# Mutating a nanobody against an IS3 family transposase

The target was an IS3 family transposase sequence from Thermotogae: VFKQKYGIIINHKKIHRLRKELNLTRNYHRHSKHPKKRPKNHNITGPNQYWEADIKFVFTKTNGFVGILSIIDSFDRSIVGVYIGNSIKAKDFINTVKQAIEYRNATPQNLIIRTDNGPQFKANITDIFMSDLNITHEFGYKNNPNSQAFIESFHSSVQREFVEYITFNDIDDVYNYYMSYIYFYNHLRPHGSLKYLTPDFVFYLFNDNFNDFILSYDFSDFFVSVKK

The starting binder was a nanobody: QVQLVESGGGSAQPGGSLRLSCAVSGSLSGLDLFGWFRQAPGKQRELVARILEILDVENYADSVKGRFTISRDNGWNTVYLQSNSLKPEDSAVYYCNVRTVDLRKRRIYQYWGQGTQVTVSS

Backbone model:
């Protein structure tokens, strides 16, 4: 359904063989070993209050490992920022956050962004940027994998539903396929954690400035079955 | 076509309680975000509490957390705001609100009640 609906063409045999040859299949189960301990609890009551960001790497034939920076809103589960590059520097993270704030019309002083302690996140220019906008920047710890549960859950879905089925030739492949997957994830994919609603529906339902719009996903058949 | 009618407002002493009710008429989708807002004279309307049952969401403004409770009758179209330990700064017109989807049109609509006055003596 996912592959047919969104025009993604996947060579399942090729992906399967590459995973076995690189011994990557065993490492993909890391997320199943997550401790239950959660990071500092925040009272999140709506969109644009608590975002998590992290970097996932994918392998390409031409460019080797390519980094994908993603930012997720913990409340509605939308991916609000993406950057793809051979390297991801502090300025790339800063620009991605700026773009996400603009895209979501977020209020920076109400925003918490949580990252790991990677050099791009700990850089002085990142600290100045966060301070200048009054964004609360929180850090997770390497020894506590549950400290960024939302972005880790998203990356697990990316690995399971997307990366395992695609062989990437180069960075342009990564960009084109990933952006298609993000569109699917935000607008079309039912999420169990949202009782099978989509992130865009949850975001718009809680956005007080939002008047009428046409939902991209038809909830009438799905919801009628669940509610009566 | 959805209509919201508030009741239960009135006067209270500091430390007292009031239970606000919002009767909802018309067709709803079950994907309905209900809320209570309030507006004091000369101030902007502010969110007090919200509930969305399907996602187990109950949200409260910091100013009322621990004192106010939003709730709904299961399967019935009434939304409540139990307002305890009232303070003079809680005095305002309280409005019931719903944001709901019209499943046929696939759009989200918002409806407001007429408001009910809550007055807490200073």

The site centered on the target's helical residues Phe201, Tyr204, Leu205 and Phe206, with loop residues such as Lys195, Leu197 and Phe210 around them. All three of the binder's complementarity-determining regions (CDRs) touched it.

Every structure and binding outcome here was computed rather than measured. Each round mutated the template, meaning the best binder so far. Numbering is sequential along each chain and follows no antibody scheme.

## Round 1: arginine 99 to phenylalanine

This mutation sharply lowered predicted affinity relative to the template. In CDR3, Arg99 had hydrogen-bonded to the target backbone at Tyr204, Leu205, Asn207 and Phe210. Phenylalanine's side chain cannot donate such bonds, which probably explains the loss, though the variant had no reliable pose.

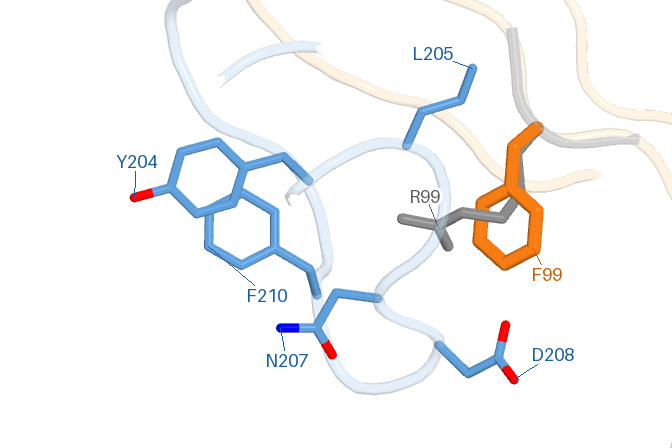
Arginine 99 (gray) to phenylalanine (orange), overlaid on the template pose, with target Tyr204, Leu205, Asn207 and Phe210 in blue. Each close-up shows one of several predicted models, with close polar atoms joined by dashes; the text follows the consensus of the predictions, so the two can differ.

## Round 2: valine 57 to isoleucine, isoleucine 108 to aspartate

Following these mutations, predicted binding was far worse. Val57 in CDR2 had rested on target Phe206, and Ile108 in CDR3 on Tyr204, Leu205 and Phe213. No dependable pose emerged. Burying a charge in that oily patch is the likelier culprit, but neither change was tested alone.

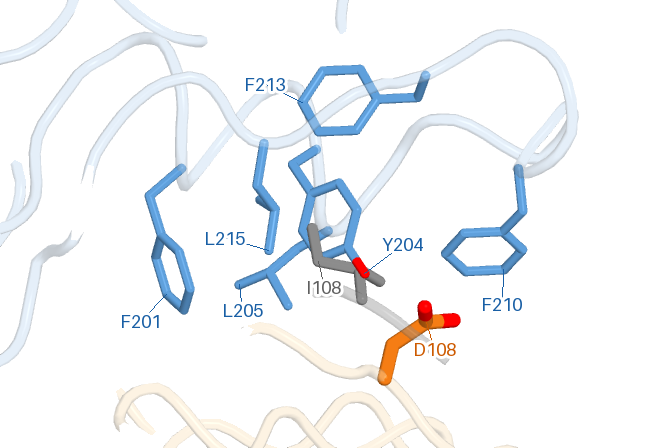
Isoleucine 108 to aspartate, beside target Tyr204, Leu205 and Phe213.

## Round 3: serine 29 to asparagine, leucine 33 to tyrosine, aspartate 56 to glutamate, isoleucine 108 to valine

This complex was predicted to be far weaker, and its geometry was uncertain. In CDR1, Ser29 had grazed target Phe223, while Leu33 covered Leu205 and Phe206. Asp56 in CDR2 had paired with target Lys195. Enlarging residue 33 while shortening 108 may have spoiled the fit around Leu205.

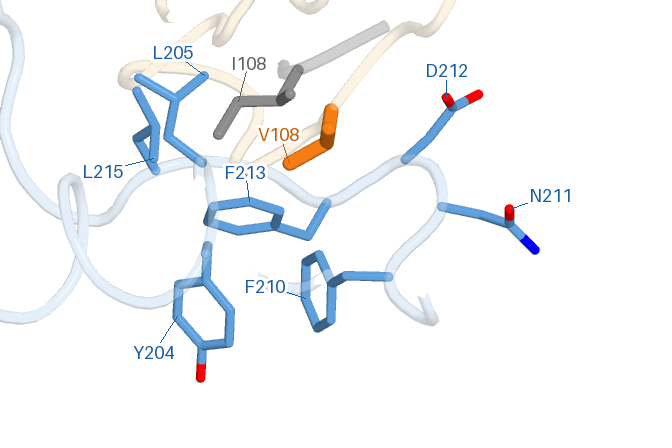
Isoleucine 108 to valine, overlaid on the template pose near target Tyr204, Leu205 and Phe213.

## Round 4: arginine 99 to isoleucine

With isoleucine here, the binder was expected to bind far worse and could not be placed reliably. Like phenylalanine, isoleucine offers no side-chain donor to the target backbone, suggesting that hydrophobic contact alone was insufficient.

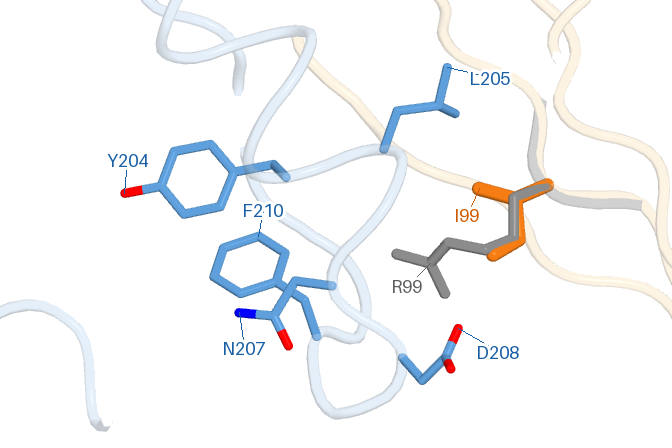
Arginine 99 to isoleucine, overlaid on the template pose near target Leu205 and Asn207.

## Round 5: isoleucine 54 to phenylalanine, arginine 106 to methionine

This pair left predicted affinity about level and was not kept. In CDR2, Phe54 lost Ile54's backbone hydrogen bond to target Lys195 but lay against Lys195 and Leu197. In CDR3, residue 106 traded a backbone bond with target Leu215 and contact with Asp218 for Phe201 and Phe219. The pose shifted, and gains apparently offset losses.

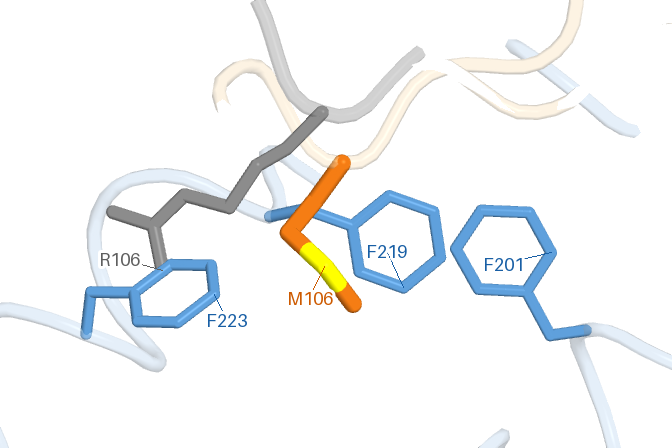
Arginine 106 to methionine, with the template overlaid on the new pose near target Phe201 and Phe219.

## Round 6: leucine 52 to isoleucine, arginine 99 to phenylalanine

After these changes, modelled binding was far worse, with no trustworthy pose. Leu52 in CDR2 had touched target Leu205 and Phe206. Phe99 had already been damaging alone, so little could be learned about Ile52.

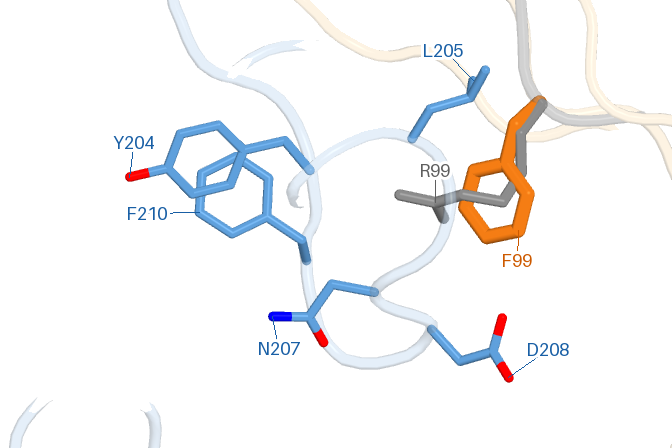
Arginine 99 to phenylalanine, overlaid on the template pose near target Leu205 and Asn207.

## Round 7: arginine 50 to tyrosine, valine 57 to lysine, arginine 99 to tyrosine, arginine 106 to valine

This variant was predicted to bind far less tightly, and its placement was unresolved. It removed the charge behind a salt bridge from CDR2's Arg50 to target Asp208, put lysine where valine had met Phe206, and replaced two contacting CDR3 arginines. Losing Arg99 may have been enough.

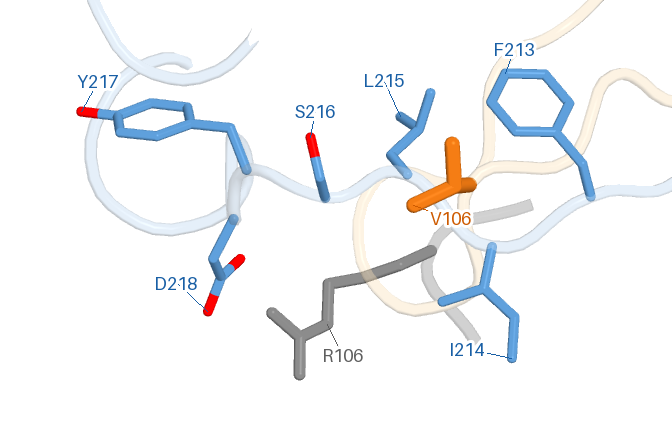
Arginine 106 to valine, overlaid on the template pose near target Leu215 and Asp218.

## Round 8: tyrosine 109 to arginine

With this CDR3 mutation, the binder was expected to bind worse. Tyr109 had only brushed target Asp212. Arginine might seem a natural partner for that acid, but no reliable pose resulted, and the contacts do not explain the decline.

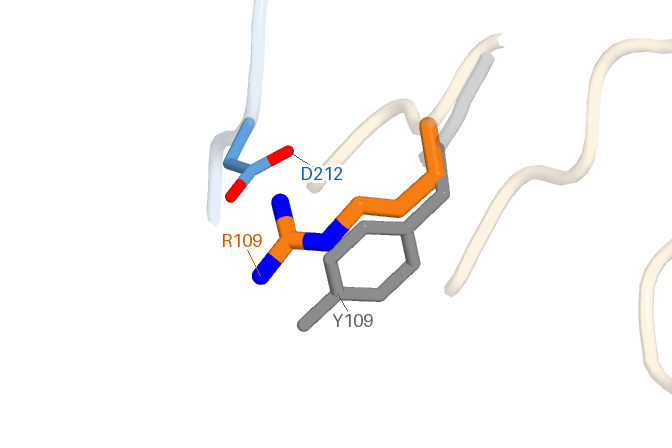
Tyrosine 109 to arginine, overlaid on the template pose near target Asp212.

## Round 9: leucine 33 to isoleucine, arginine 106 to leucine

These mutations lowered predicted affinity and left the pose uncertain. Isoleucine branches nearer the backbone and may have fitted target Leu205 and Phe206 less well, or losing the positive charge near Asp218 may have mattered.

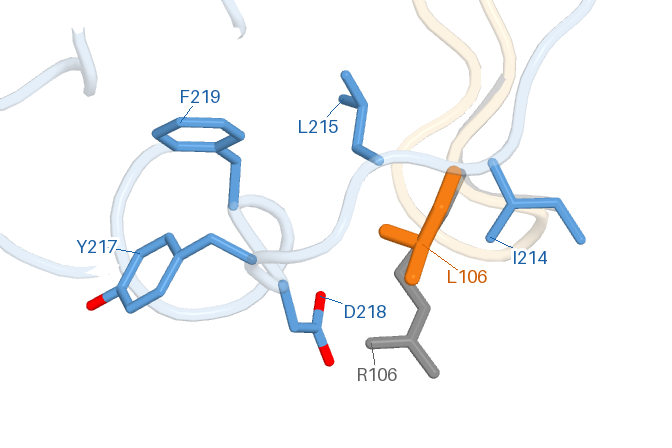
Arginine 106 to leucine, overlaid on the template pose near target Leu215 and Asp218.

## Round 10: arginine 99 to lysine

Following this mutation, predicted binding improved, and the variant became the template. Lys99 kept hydrogen bonds to the target backbone at Leu205 and Asn207, giving up those at Tyr204 and Phe210. The pose shifted, bringing binder Val101 onto target Leu205 as binder Leu52 left it. A long, positively charged donor seemed to preserve what mattered.

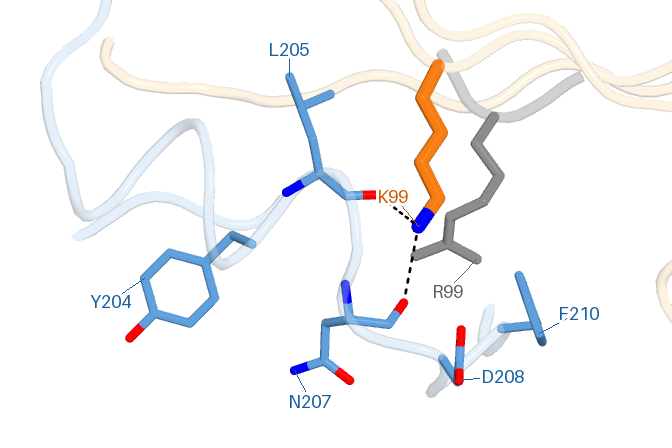
Arginine 99 to lysine, beside target Tyr204, Leu205, Asn207 and Phe210.

## Round 11: lysine 99 to serine, isoleucine 108 to alanine

The modelled complex was far weaker than the new template's and had no dependable arrangement. Serine was probably too short to reach the target backbone, while alanine removed most of the side chain that had covered target Phe201, Tyr204 and Leu205. Either could account for the loss.

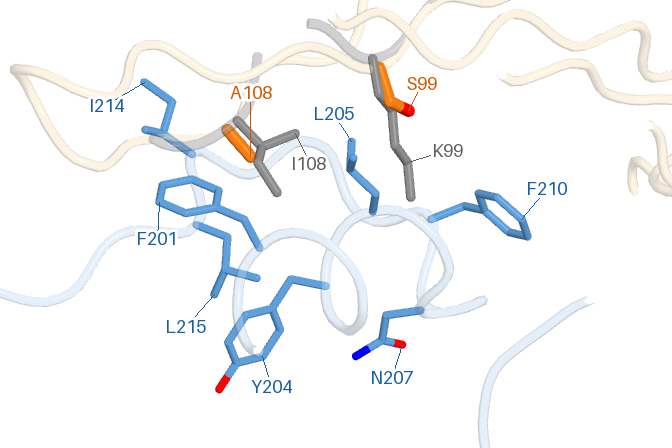
Lysine 99 to serine and isoleucine 108 to alanine, overlaid on the template pose near target Phe201, Tyr204, Leu205 and Asn207.

## Round 12: leucine 31 to glutamine, lysine 105 to arginine

With these mutations, the binder was predicted to bind better, and both were carried forward. Gln31 in CDR1 retained leucine's contact with target Leu197 and added a hydrogen bond to the Lys195 backbone. Residue 105 in CDR3 made no consistent contact before or after. The new amide is thus the plausible contributor, though it was not isolated.

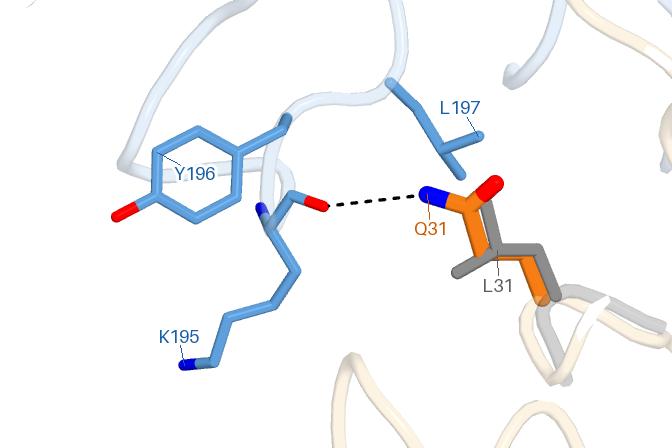
Leucine 31 to glutamine, beside target Lys195, Tyr196 and Leu197.

## Round 13: leucine 33 to tryptophan

Tryptophan greatly lowered predicted affinity. It still met target Leu205 and Phe206, but although contacts appeared elsewhere, binder Leu55 lost target Val202, and binder Val57 lost Phe75 and Phe206. The bulky ring may have disturbed the seating of CDR2.

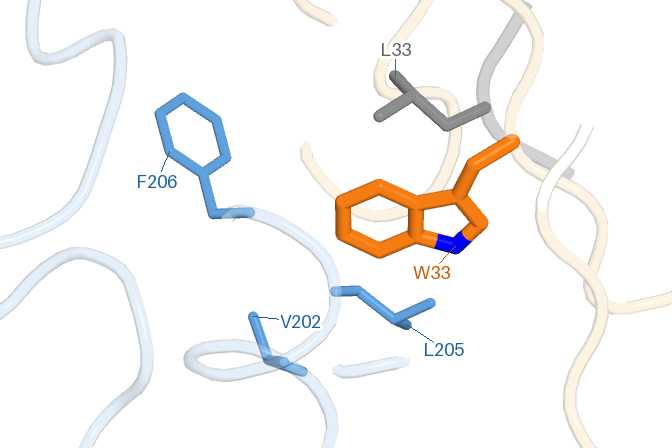
Leucine 33 to tryptophan, beside target Val202, Leu205 and Phe206.

## Round 14: glutamate 58 to threonine, valine 101 to proline

After these changes, computed binding was better, and both entered the template. Residue 58 in CDR2 only skimmed target Thr45 in either form. In CDR3, Pro101 kept valine's contact with target Phe201 but lost Leu197 and Leu205, while binder Leu103 picked up Leu197. Proline may have stiffened the loop favorably, but the contacts alone do not explain the gain.

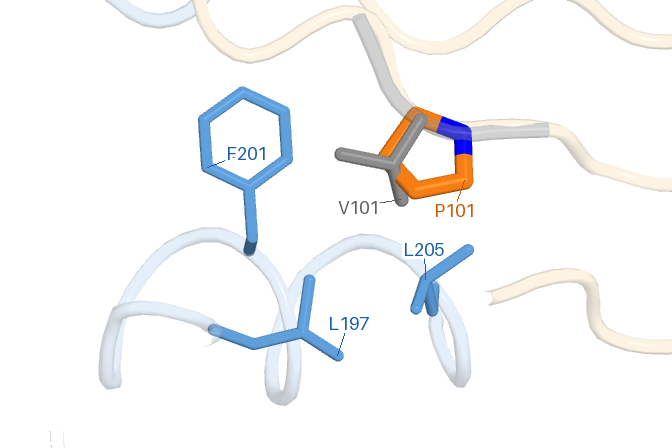
Valine 101 to proline, beside target Leu197, Phe201 and Leu205.

## Round 15: glycine 30 to glutamate, leucine 52 to serine, lysine 99 to arginine, threonine 100 to isoleucine

This variant formed a tighter predicted complex and became the template. Where Gly30 in CDR1 had made no lasting contact, glutamate formed a salt bridge with target Lys195. Ser52 still touched target Phe206. Arg99 kept lysine's backbone bonds and added contact with Phe210, while residue 100 remained without a steady partner. The salt bridge is an appealing explanation, but no mutation can be credited individually.

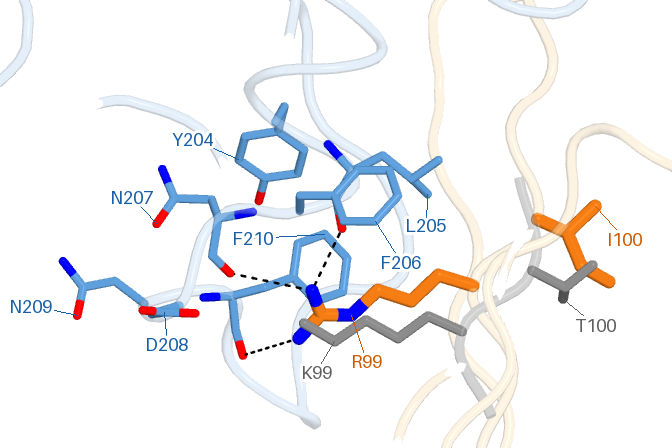
Lysine 99 to arginine and threonine 100 to isoleucine, with target Leu205, Asn207 and Phe210.

## Round 16: leucine 33 to methionine

With methionine, the binder was expected to bind about equally well, so the template kept leucine. Met33 lay against the same target residues, Leu205 and Phe206. A flexible hydrophobic chain of similar size apparently fitted where tryptophan had not.

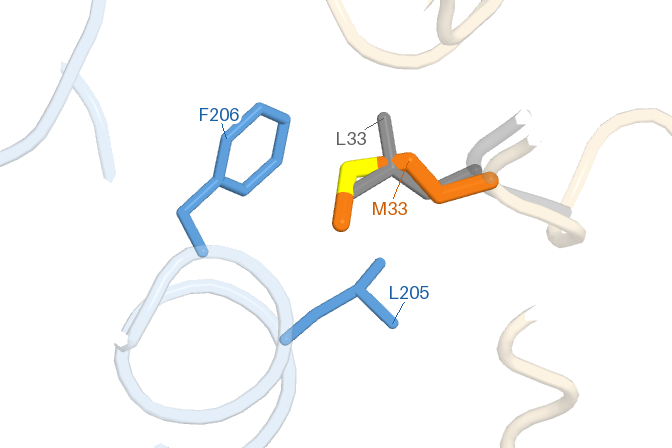
Leucine 33 to methionine, beside target Leu205 and Phe206.

## Round 17: arginine 99 to tyrosine, tyrosine 109 to arginine

This pair steeply lowered predicted affinity. Tyr99 kept contact with target Leu205 and Phe210 but lost the hydrogen bonds to the Leu205 and Asn207 backbone. Residue 109, previously without a steady partner, only grazed Asp212. The result again pointed to those bonds, although Arg109 had also been unfavorable alone.

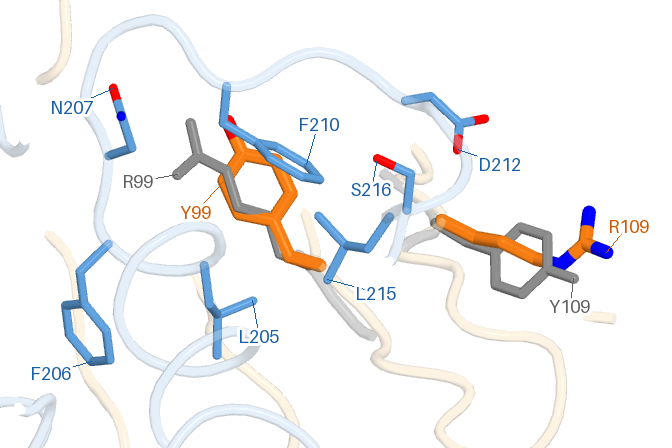
Arginine 99 to tyrosine and tyrosine 109 to arginine, with target Leu205, Asn207, Phe210 and Asp212.

## The final design

The best design came from round 15: QVQLVESGGGSAQPGGSLRLSCAVSGSLSEQDLFGWFRQAPGKQRELVARISEILDVTNYADSVKGRFTISRDNGWNTVYLQSNSLKPEDSAVYYCNVRIPDLRRRRIYQYWGQGTQVTVSS

It was predicted to bind far better than the starting nanobody. It carried Glu30, Gln31, Ser52, Thr58, Ile100, Pro101 and Arg105, with position 99 back at arginine.

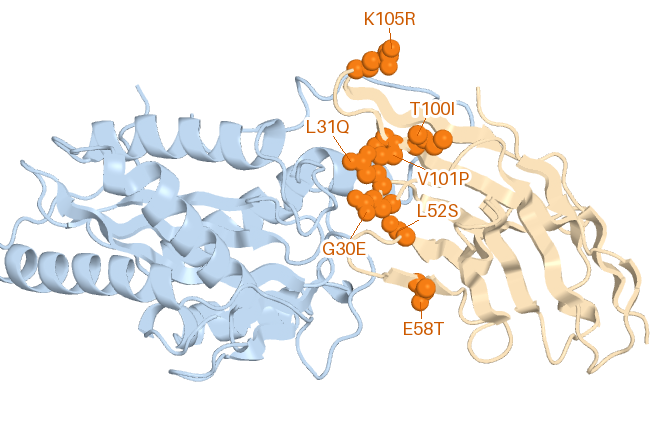
The final complex, with the target pale blue, the binder pale orange and side chains that differ from the start as orange spheres.

## What this target wants from a binder

The predictions most clearly favored arginine or lysine at binder position 99, donating hydrogen bonds to the target backbone at Leu205 and Asn207. Lysine did better in the only direct comparison. Every variant with an aromatic, branched or short residue there fared far worse.

They also favored moderately sized hydrophobic side chains over the target helix: leucine or methionine at 33 against Leu205 and Phe206, and isoleucine at 108 against Phe201, Tyr204 and Leu205. They argued against tryptophan at 33 and arginine at 109. Smaller or charged residues at 108 also looked risky, though they were tried only alongside other mutations.

Around that core, the favored designs placed Glu30 and Gln31 against the charge and backbone of target Lys195, and Pro101 against Leu197 and Phe201. Each arrived with other changes, so its own contribution to predicted binding remains an inference.